The binder covers a largely helical surface of the TIR-like domain of the bacterial Thoeris protein ThsB, where aromatic and aliphatic side chains lie among charged ones.

The target's sequence: MRKVFFSFHYDRDIWRVSQIKNIGVVEGQKICNSNDWEKVKREGKQAIERWISQNMFSCSCVIVLIGNQTANRDWVKYEIIKAWNEGKALMGIYIHNLKDKNGYKDSIGYNPFEYIEIKNSREKLSKFIPVFNPKSDNTYNDIKSNLENWIEYAIRNKKN

The starting minibinder, 91 residues long: MSDSLDGMSEDELLEWLAQYLFWNMLFAGAPPEELDAAARFMGRRFGVERTREAFRRALRPFLESPDGPEREEARRLLERAERALEEVERE

The predicted pose of the binder on its target:
Amino acid sequence: MRKVFFSFHYDRDIWRVSQIKNIGVVEGQKICNSNDWEKVKREGKQAIERWISQNMFSCSCVIVLIGNQTANRDWVKYEIIKAWNEGKALMGIYIHNLKDKNGYKDSIGYNPFEYIEIKNSREKLSKFIPVFNPKSDNTYNDIKSNLENWIEYAIRNKKN
Amino acid sequence: MSDSLDGMSEDELLEWLAQYLFWNMLFAGAPPEELDAAARFMGRRFGVERTREAFRRALRPFLESPDGPEREEARRLLERAERALEEVERE
């Protein structure tokens, strides 16, 4: 079972993302233990950055789950840049066709990798990071059947 | 875009931490003791009232879930987090 870091738009997509976590073929990220929290109070944002890096360090892949508003979220951009700079495999999966708690799909959002450039080449990350668009008429089962293969593809083909 | 958090406000950071915390409690199997420690830290760092409201916002989708067990787990997590914040208030 691969350990992965999920990056997503919490408010818009948490119900869609929970369906993917419940597939059970990946181990998600963990937050710091209780000792780490007690030590963080004096270090501020730097301690939080270290926790994010530590969680990503233990992961084989960072998966951006792309809903309608995901590309507009500064947190998602921060997590992508961190993962790229730390040499982690990255991939995206469009999730707008998973239904929310009310049974509704969303419209497709922008690919966040189109909005981040590699400093030295001006090339967009989307050139190097695979993004998968599951079938619209059987989205959950398409993800369930392919998730492990997509993760292995991203790991084999990382360019950072 | 920078790979540092320097461009984020204190409110944005608090919201992210609350979301990350409860994602891990609900879906990653984090032990309950981590919630106590995180809630006390966040209450001291960001203020108890702001943190309470951030917790309520992060848990709102689950507190309003049509799935009974999911609602009950969210209620238990919120109650536990708020008790930890009350302890900070009394300091």

All structures and effects on binding described here are computed predictions, and none is measured. Each mutant is compared with the incumbent, the best design so far.

What comes of swapping glutamine 19 to glutamate in the binder's first helix? The mutant ranks far higher and becomes the incumbent. Glu19 keeps the contact with target Tyr10 and adds a salt bridge to Arg73, which probably outweighs repulsion from the target's nearby Asp11.

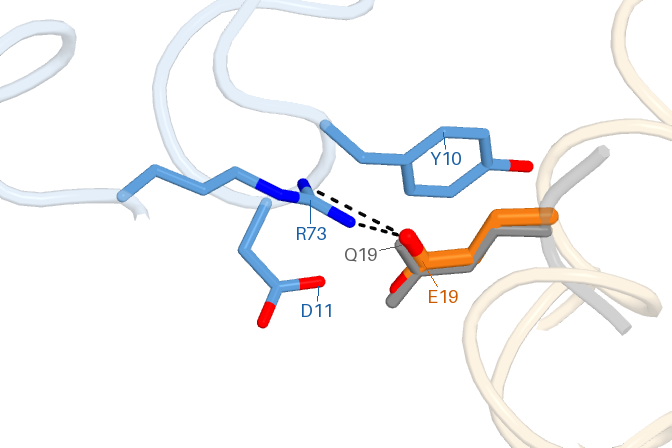
Glutamine 19 (old side chain, gray) to glutamate (new, orange), with target Tyr10, Asp11 and Arg73 (blue). Throughout, dashed lines are the polar contacts of just the one model drawn; only those that persist from model to model count as bonds in the text.

How do methionine 8 to phenylalanine and glutamate 34 to alanine fare together? They rank higher, and both carry forward. In the binder's opening loop, Phe8 retains target Lys45, Asp74 and Trp75 and also reaches Tyr78. In the second helix, Ala34 gives up hydrogen bonds to target Asn35 and Trp37 and touches Asn33. Added aromatic packing may offset that loss, though neither swap is tested alone.

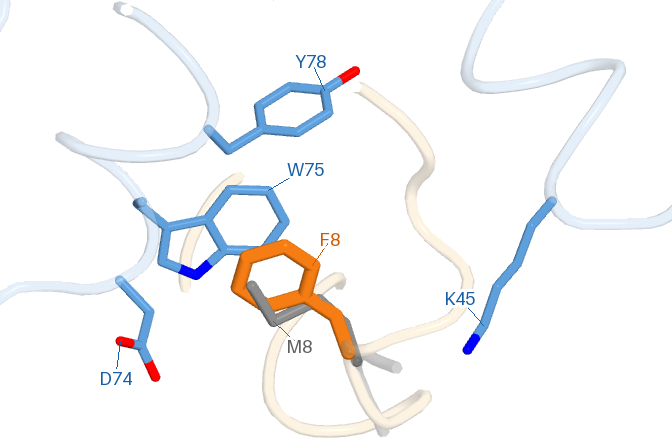
Methionine 8 to phenylalanine, with target Lys45, Asp74, Trp75 and Tyr78.

What about phenylalanine 27 to leucine with alanine 58 to glutamate? This pair ranks lower. Leu27, in the first helix, keeps target Ser18 but loses Lys21, while Glu58, in the third, brings negative charge near target Asp11. Either could be responsible.

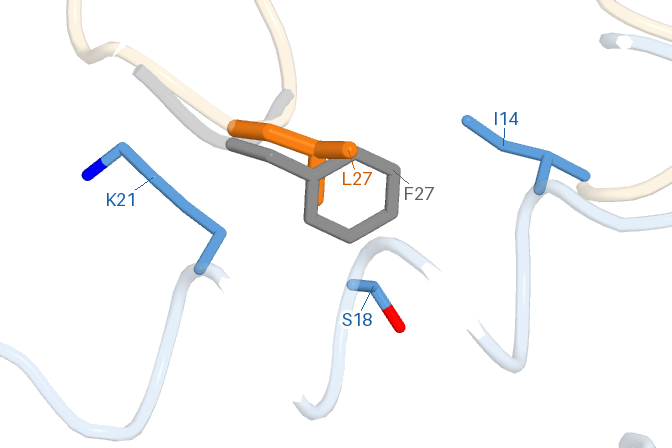
Phenylalanine 27 to leucine, beside target Ile14, Ser18 and Lys21.

Where does phenylalanine 62 to glutamine place the design? It ranks lower. The third-helix ring rests against target Ile14 and Trp15, whereas glutamine only grazes Tyr10 and Ile14, suggesting that this patch prefers a nonpolar partner.

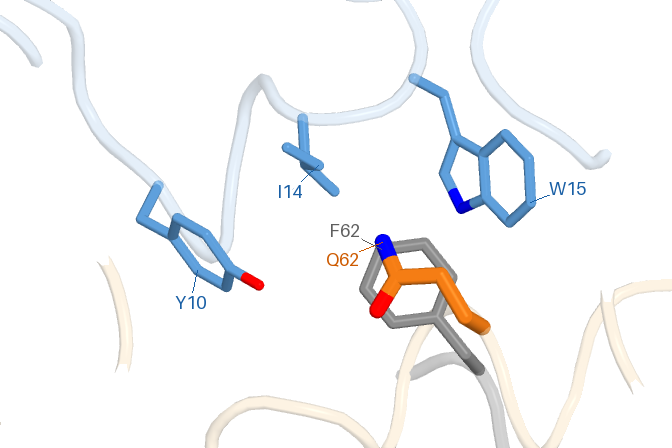
Phenylalanine 62 to glutamine, with target Tyr10, Ile14 and Trp15.

What follows from leucine 5 to methionine plus serine 9 to isoleucine? The mutant ranks far lower. Leu5 nestles among target Lys45, Ile48, Glu49, Trp75 and Tyr78, but methionine keeps only the aromatic partners. Further along the loop, Ile9 loses serine's faint touch on target Lys45. The loss at position 5 seems the likelier cause.

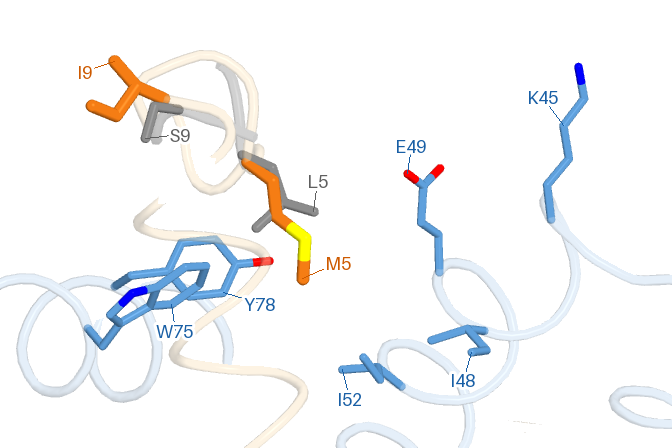
Leucine 5 to methionine and serine 9 to isoleucine, near target Lys45, Ile48, Trp75 and Tyr78.

How does methionine 1 to arginine do alongside glutamate 19 to tryptophan? Together they rank lower. Arg1 trades packing against target Lys77, Ile81 and Ile116 for a salt bridge to Asp74. Trp19 lies against target Tyr10 and Arg73 but cannot form glutamate's salt bridge, a plausible cost.

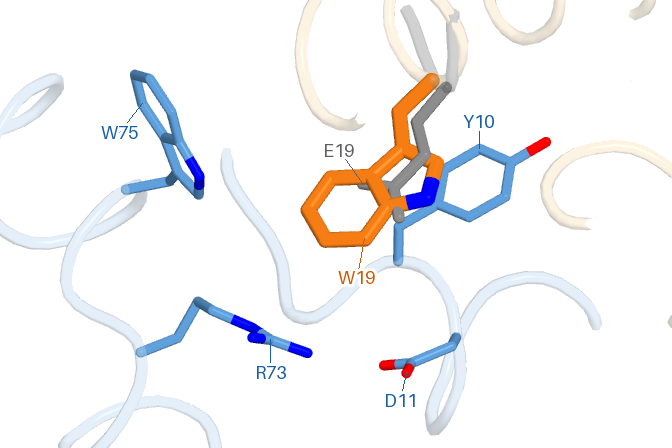
Glutamate 19 to tryptophan, with target Tyr10, Asp11, Arg73 and Trp75.

And glutamate 19 to phenylalanine with alanine 37 to aspartate? This mutant also ranks lower. Phe19 keeps only target Tyr10, and Asp37, in the second helix, loses target Trp37. Binder Glu15 now pairs with target Arg73, apparently without making up the difference.

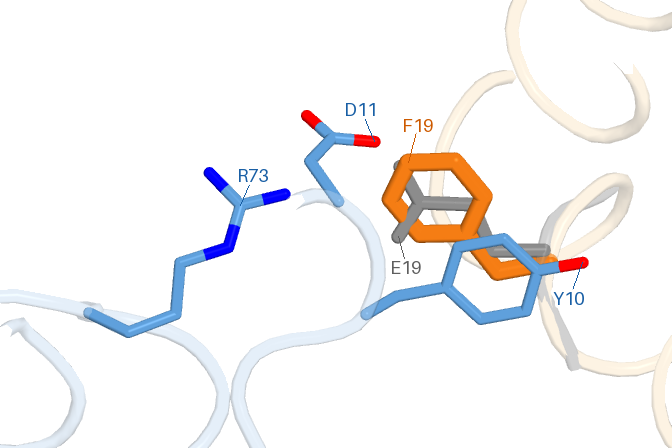
Glutamate 19 to phenylalanine, beside target Tyr10, Asp11 and Arg73.

What does alanine 34 to valine do? The rank is essentially unchanged, so the incumbent stays. Valine keeps target Asn33 and adds Ile31, but this extra nonpolar contact brings no evident benefit.

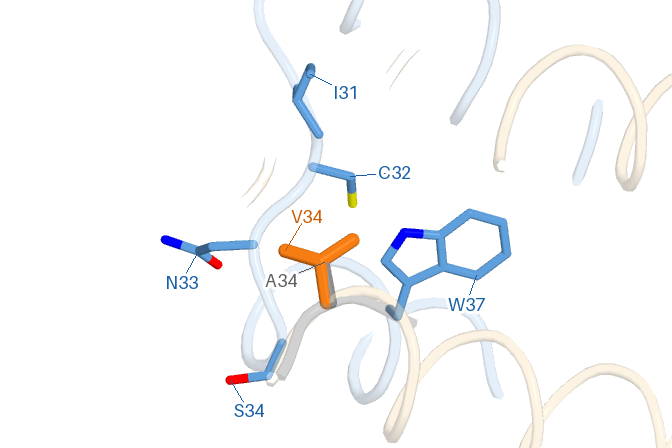
Alanine 34 to valine, with target Ile31, Asn33, Ser34 and Trp37.

How do leucine 5 to phenylalanine and alanine 38 to glutamate turn out? They rank far lower. The binder cannot be placed reliably, so there are no new contacts to interpret. A ring might crowd Leu5's site, or glutamate might fit poorly where the small Ala38 meets target Trp37.

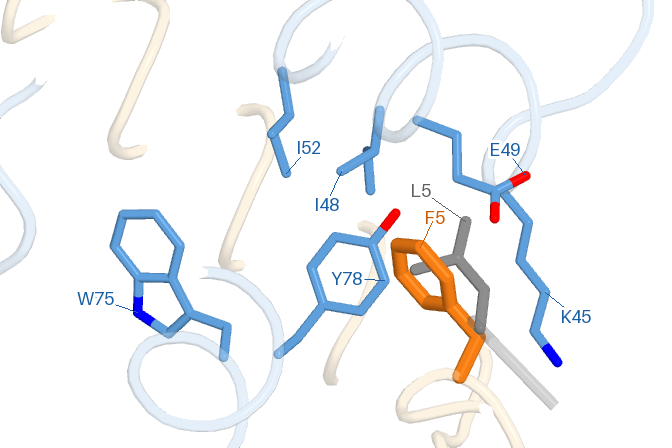
Leucine 5 to phenylalanine, with target Lys45, Ile48, Ile52, Trp75 and Tyr78.

What happens with alanine 34 to glutamate and glycine 43 to alanine? The pair ranks higher, giving a new incumbent. The restored Glu34 leaves target Asn33 and hydrogen-bonds to Ser34, Trp37 and the backbone of Asn35. Position 43 has no lasting target contact before or after, but alanine generally favors a helix more than glycine does. Either effect could contribute.

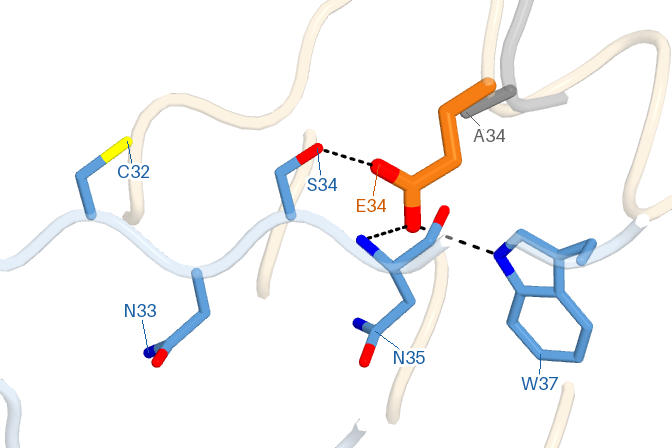
Alanine 34 to glutamate, with target Asn33, Ser34, Asn35 and Trp37.

How does leucine 5 to alanine fare? It ranks far lower. Alanine still meets target Glu49 and Tyr78 but loses Lys45, Ile48, Ile52 and Trp75. This lone swap shows that Leu5 matters, probably because it fills a hydrophobic hollow that a methyl group cannot.

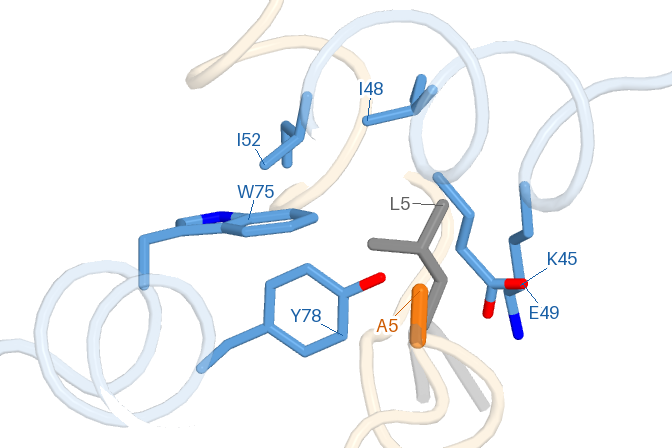
Leucine 5 to alanine, among target Lys45, Ile48, Glu49, Ile52, Trp75 and Tyr78.

What of glutamate 12 to tyrosine with tyrosine 20 to histidine, both in the first helix? The result ranks lower. Where glutamate only brushes target Trp75, Tyr12 packs and hydrogen-bonds with Asp74 and Trp75. His20 exchanges target Phe5 for a hydrogen bond to Gln29, and the lost aromatic packing may outweigh the gains.

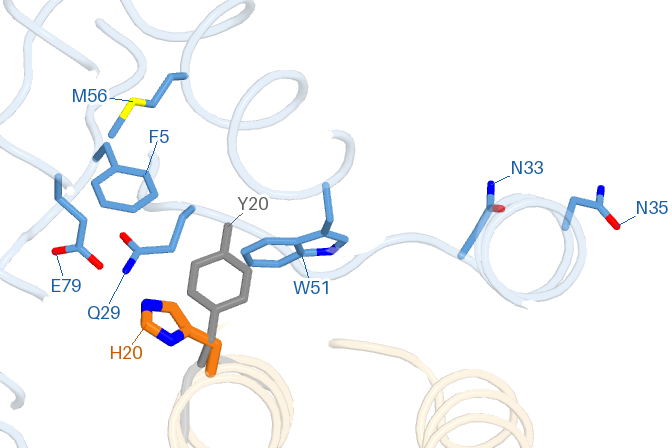
Tyrosine 20 to histidine, with target residues including Phe5 and Gln29.

Where do asparagine 24 to arginine and glutamate 34 to valine land? They rank lower than the incumbent. In the first helix, Arg24 firms up a marginal contact with target Asn33. Val34 cannot make glutamate's hydrogen bonds and only skims the target. That may hurt, although an earlier mutant improves while losing Glu34, so the arginine could also be responsible.

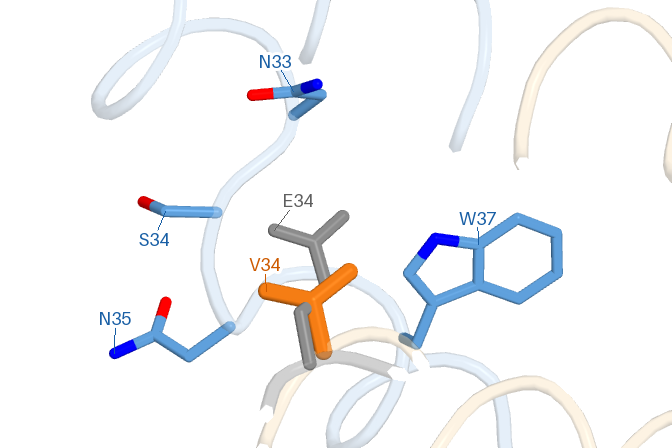
Glutamate 34 to valine, beside target Asn33, Ser34, Asn35 and Trp37.

What results from leucine 5 to tyrosine plus phenylalanine 27 to glutamine? The design ranks far lower. Tyr5 loses target Ile48 and Ile52, and Gln27 loses target Ser18. The binder shifts, and its Asp3 parts from target Ile81, Lys82 and Asn85. Tyrosine may be too bulky for leucine's place.

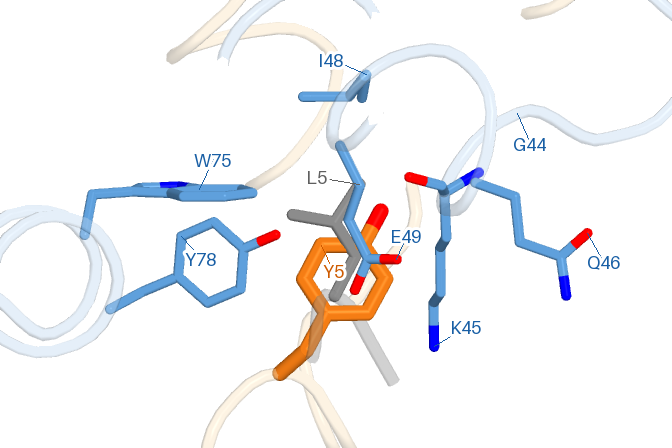
Leucine 5 to tyrosine, with target Lys45, Ile48, Glu49, Trp75 and Tyr78.

How about methionine 1 to tryptophan and alanine 30 to tyrosine, both in loops? This mutant ranks far lower. Trp1 keeps target Lys77 and trades Asp74 for Ile81, Tyr115 and Ile116. Tyr30 engages target Lys30 and Ile31, where alanine hardly reaches Asn33. These gains do not explain the drop, though binder Leu17 loses its packing, and Glu34 its hydrogen bond, with target Trp37.

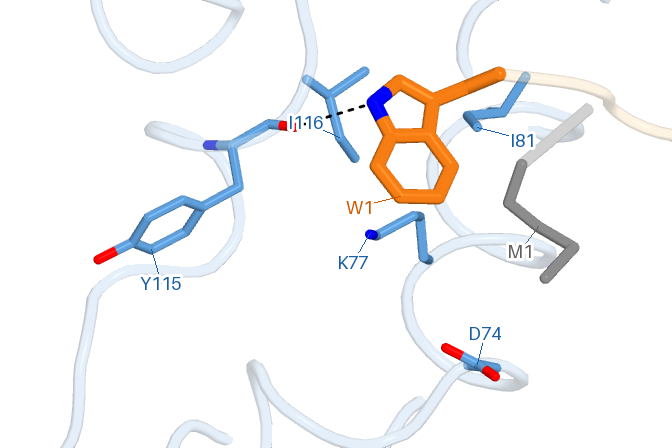
Methionine 1 to tryptophan, with target Asp74, Lys77, Ile81, Tyr115 and Ile116.

What is the effect of phenylalanine 41 to tyrosine in the second helix? The swap ranks lower. The ring stays on target Trp37 but moves from Val40, Arg42 and Ile48 to Glu38 and Lys41. Its new hydroxyl may be poorly tolerated among nonpolar neighbors.

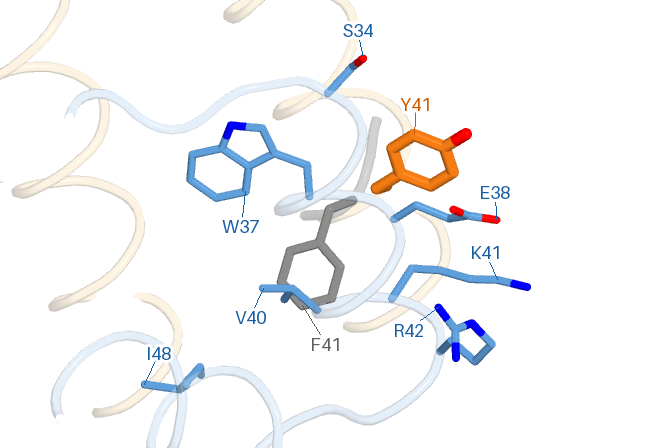
Phenylalanine 41 to tyrosine, with target Trp37, Glu38, Val40, Lys41, Arg42 and Ile48.

How does leucine 13 to phenylalanine combine with serine 65 to alanine? The combination ranks far lower. In the first helix, Phe13 presses on target Lys45, Ile48 and Trp75, which leucine only grazes, while loop residue 65 keeps target Trp15. Binder Phe8 loses its backbone hydrogen bond to target Lys45, hinting at crowding, but the contacts leave the cause unclear.

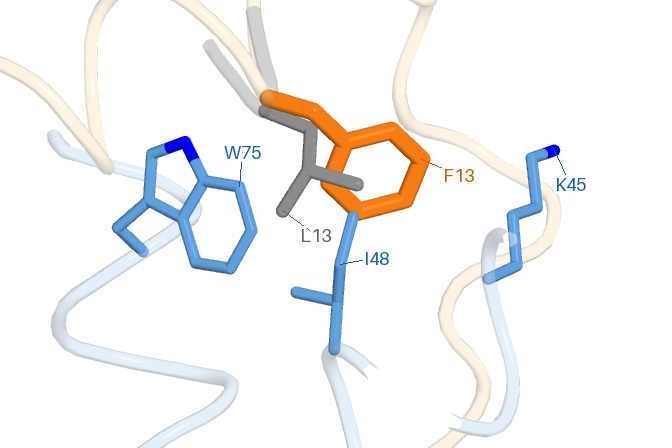
Leucine 13 to phenylalanine, beside target Lys45, Ile48 and Trp75.

What do leucine 5 to histidine and phenylalanine 62 to proline produce? A mutant that ranks far lower. The binder changes position, His5 holds none of leucine's contacts, and Pro62 loses target Ile14 and scarcely meets Trp15. Both swaps remove nonpolar packing, and proline may also distort the third helix.

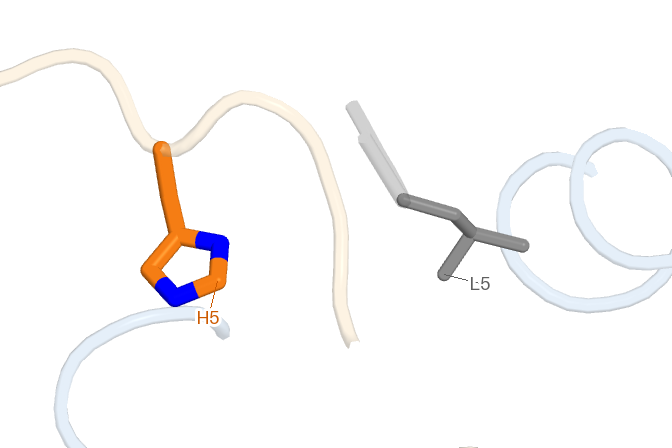
Leucine 5 to histidine, with the old binder overlaid on the new pose and no target residue near enough to draw.

The best design overall carries methionine 8 to phenylalanine, glutamine 19 to glutamate and glycine 43 to alanine, with position 34 back at its original glutamate. It ranks far higher than the start, and its interface is predicted with confidence.

Its sequence: MSDSLDGFSEDELLEWLAEYLFWNMLFAGAPPEELDAAARFMARRFGVERTREAFRRALRPFLESPDGPEREEARRLLERAERALEEVERE

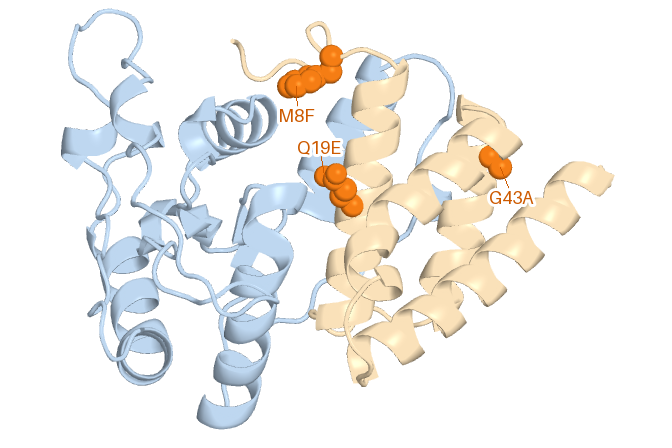
The final complex, with the target pale blue, the binder pale orange and side chains that differ from the start as orange spheres.

Against this target, the predictions favor well-fitted nonpolar side chains together with a well-placed charge. Single swaps support leucine at binder position 5, among target Ile48, Ile52, Trp75 and Tyr78; phenylalanine at 41, against target Trp37 and Val40; phenylalanine at 62, against target Ile14 and Trp15; and glutamate at 19, opposite target Arg73. Paired swaps give weaker support to an aromatic ring at 8, a hydrogen-bonding glutamate at 34 and a helix-favoring alanine at 43. Binder Trp16 and Trp23 also pack broadly in the modelled interface, but neither is varied.

For predicted binding, avoid shrinking or reshaping Leu5, adding polarity at 41 or 62, and removing the negative charge at 19. Be wary, too, of adding bulk simply to touch more surface, since mutants with new rings at 1, 12, 13 or 30 gain local contacts and still rank lower or far lower.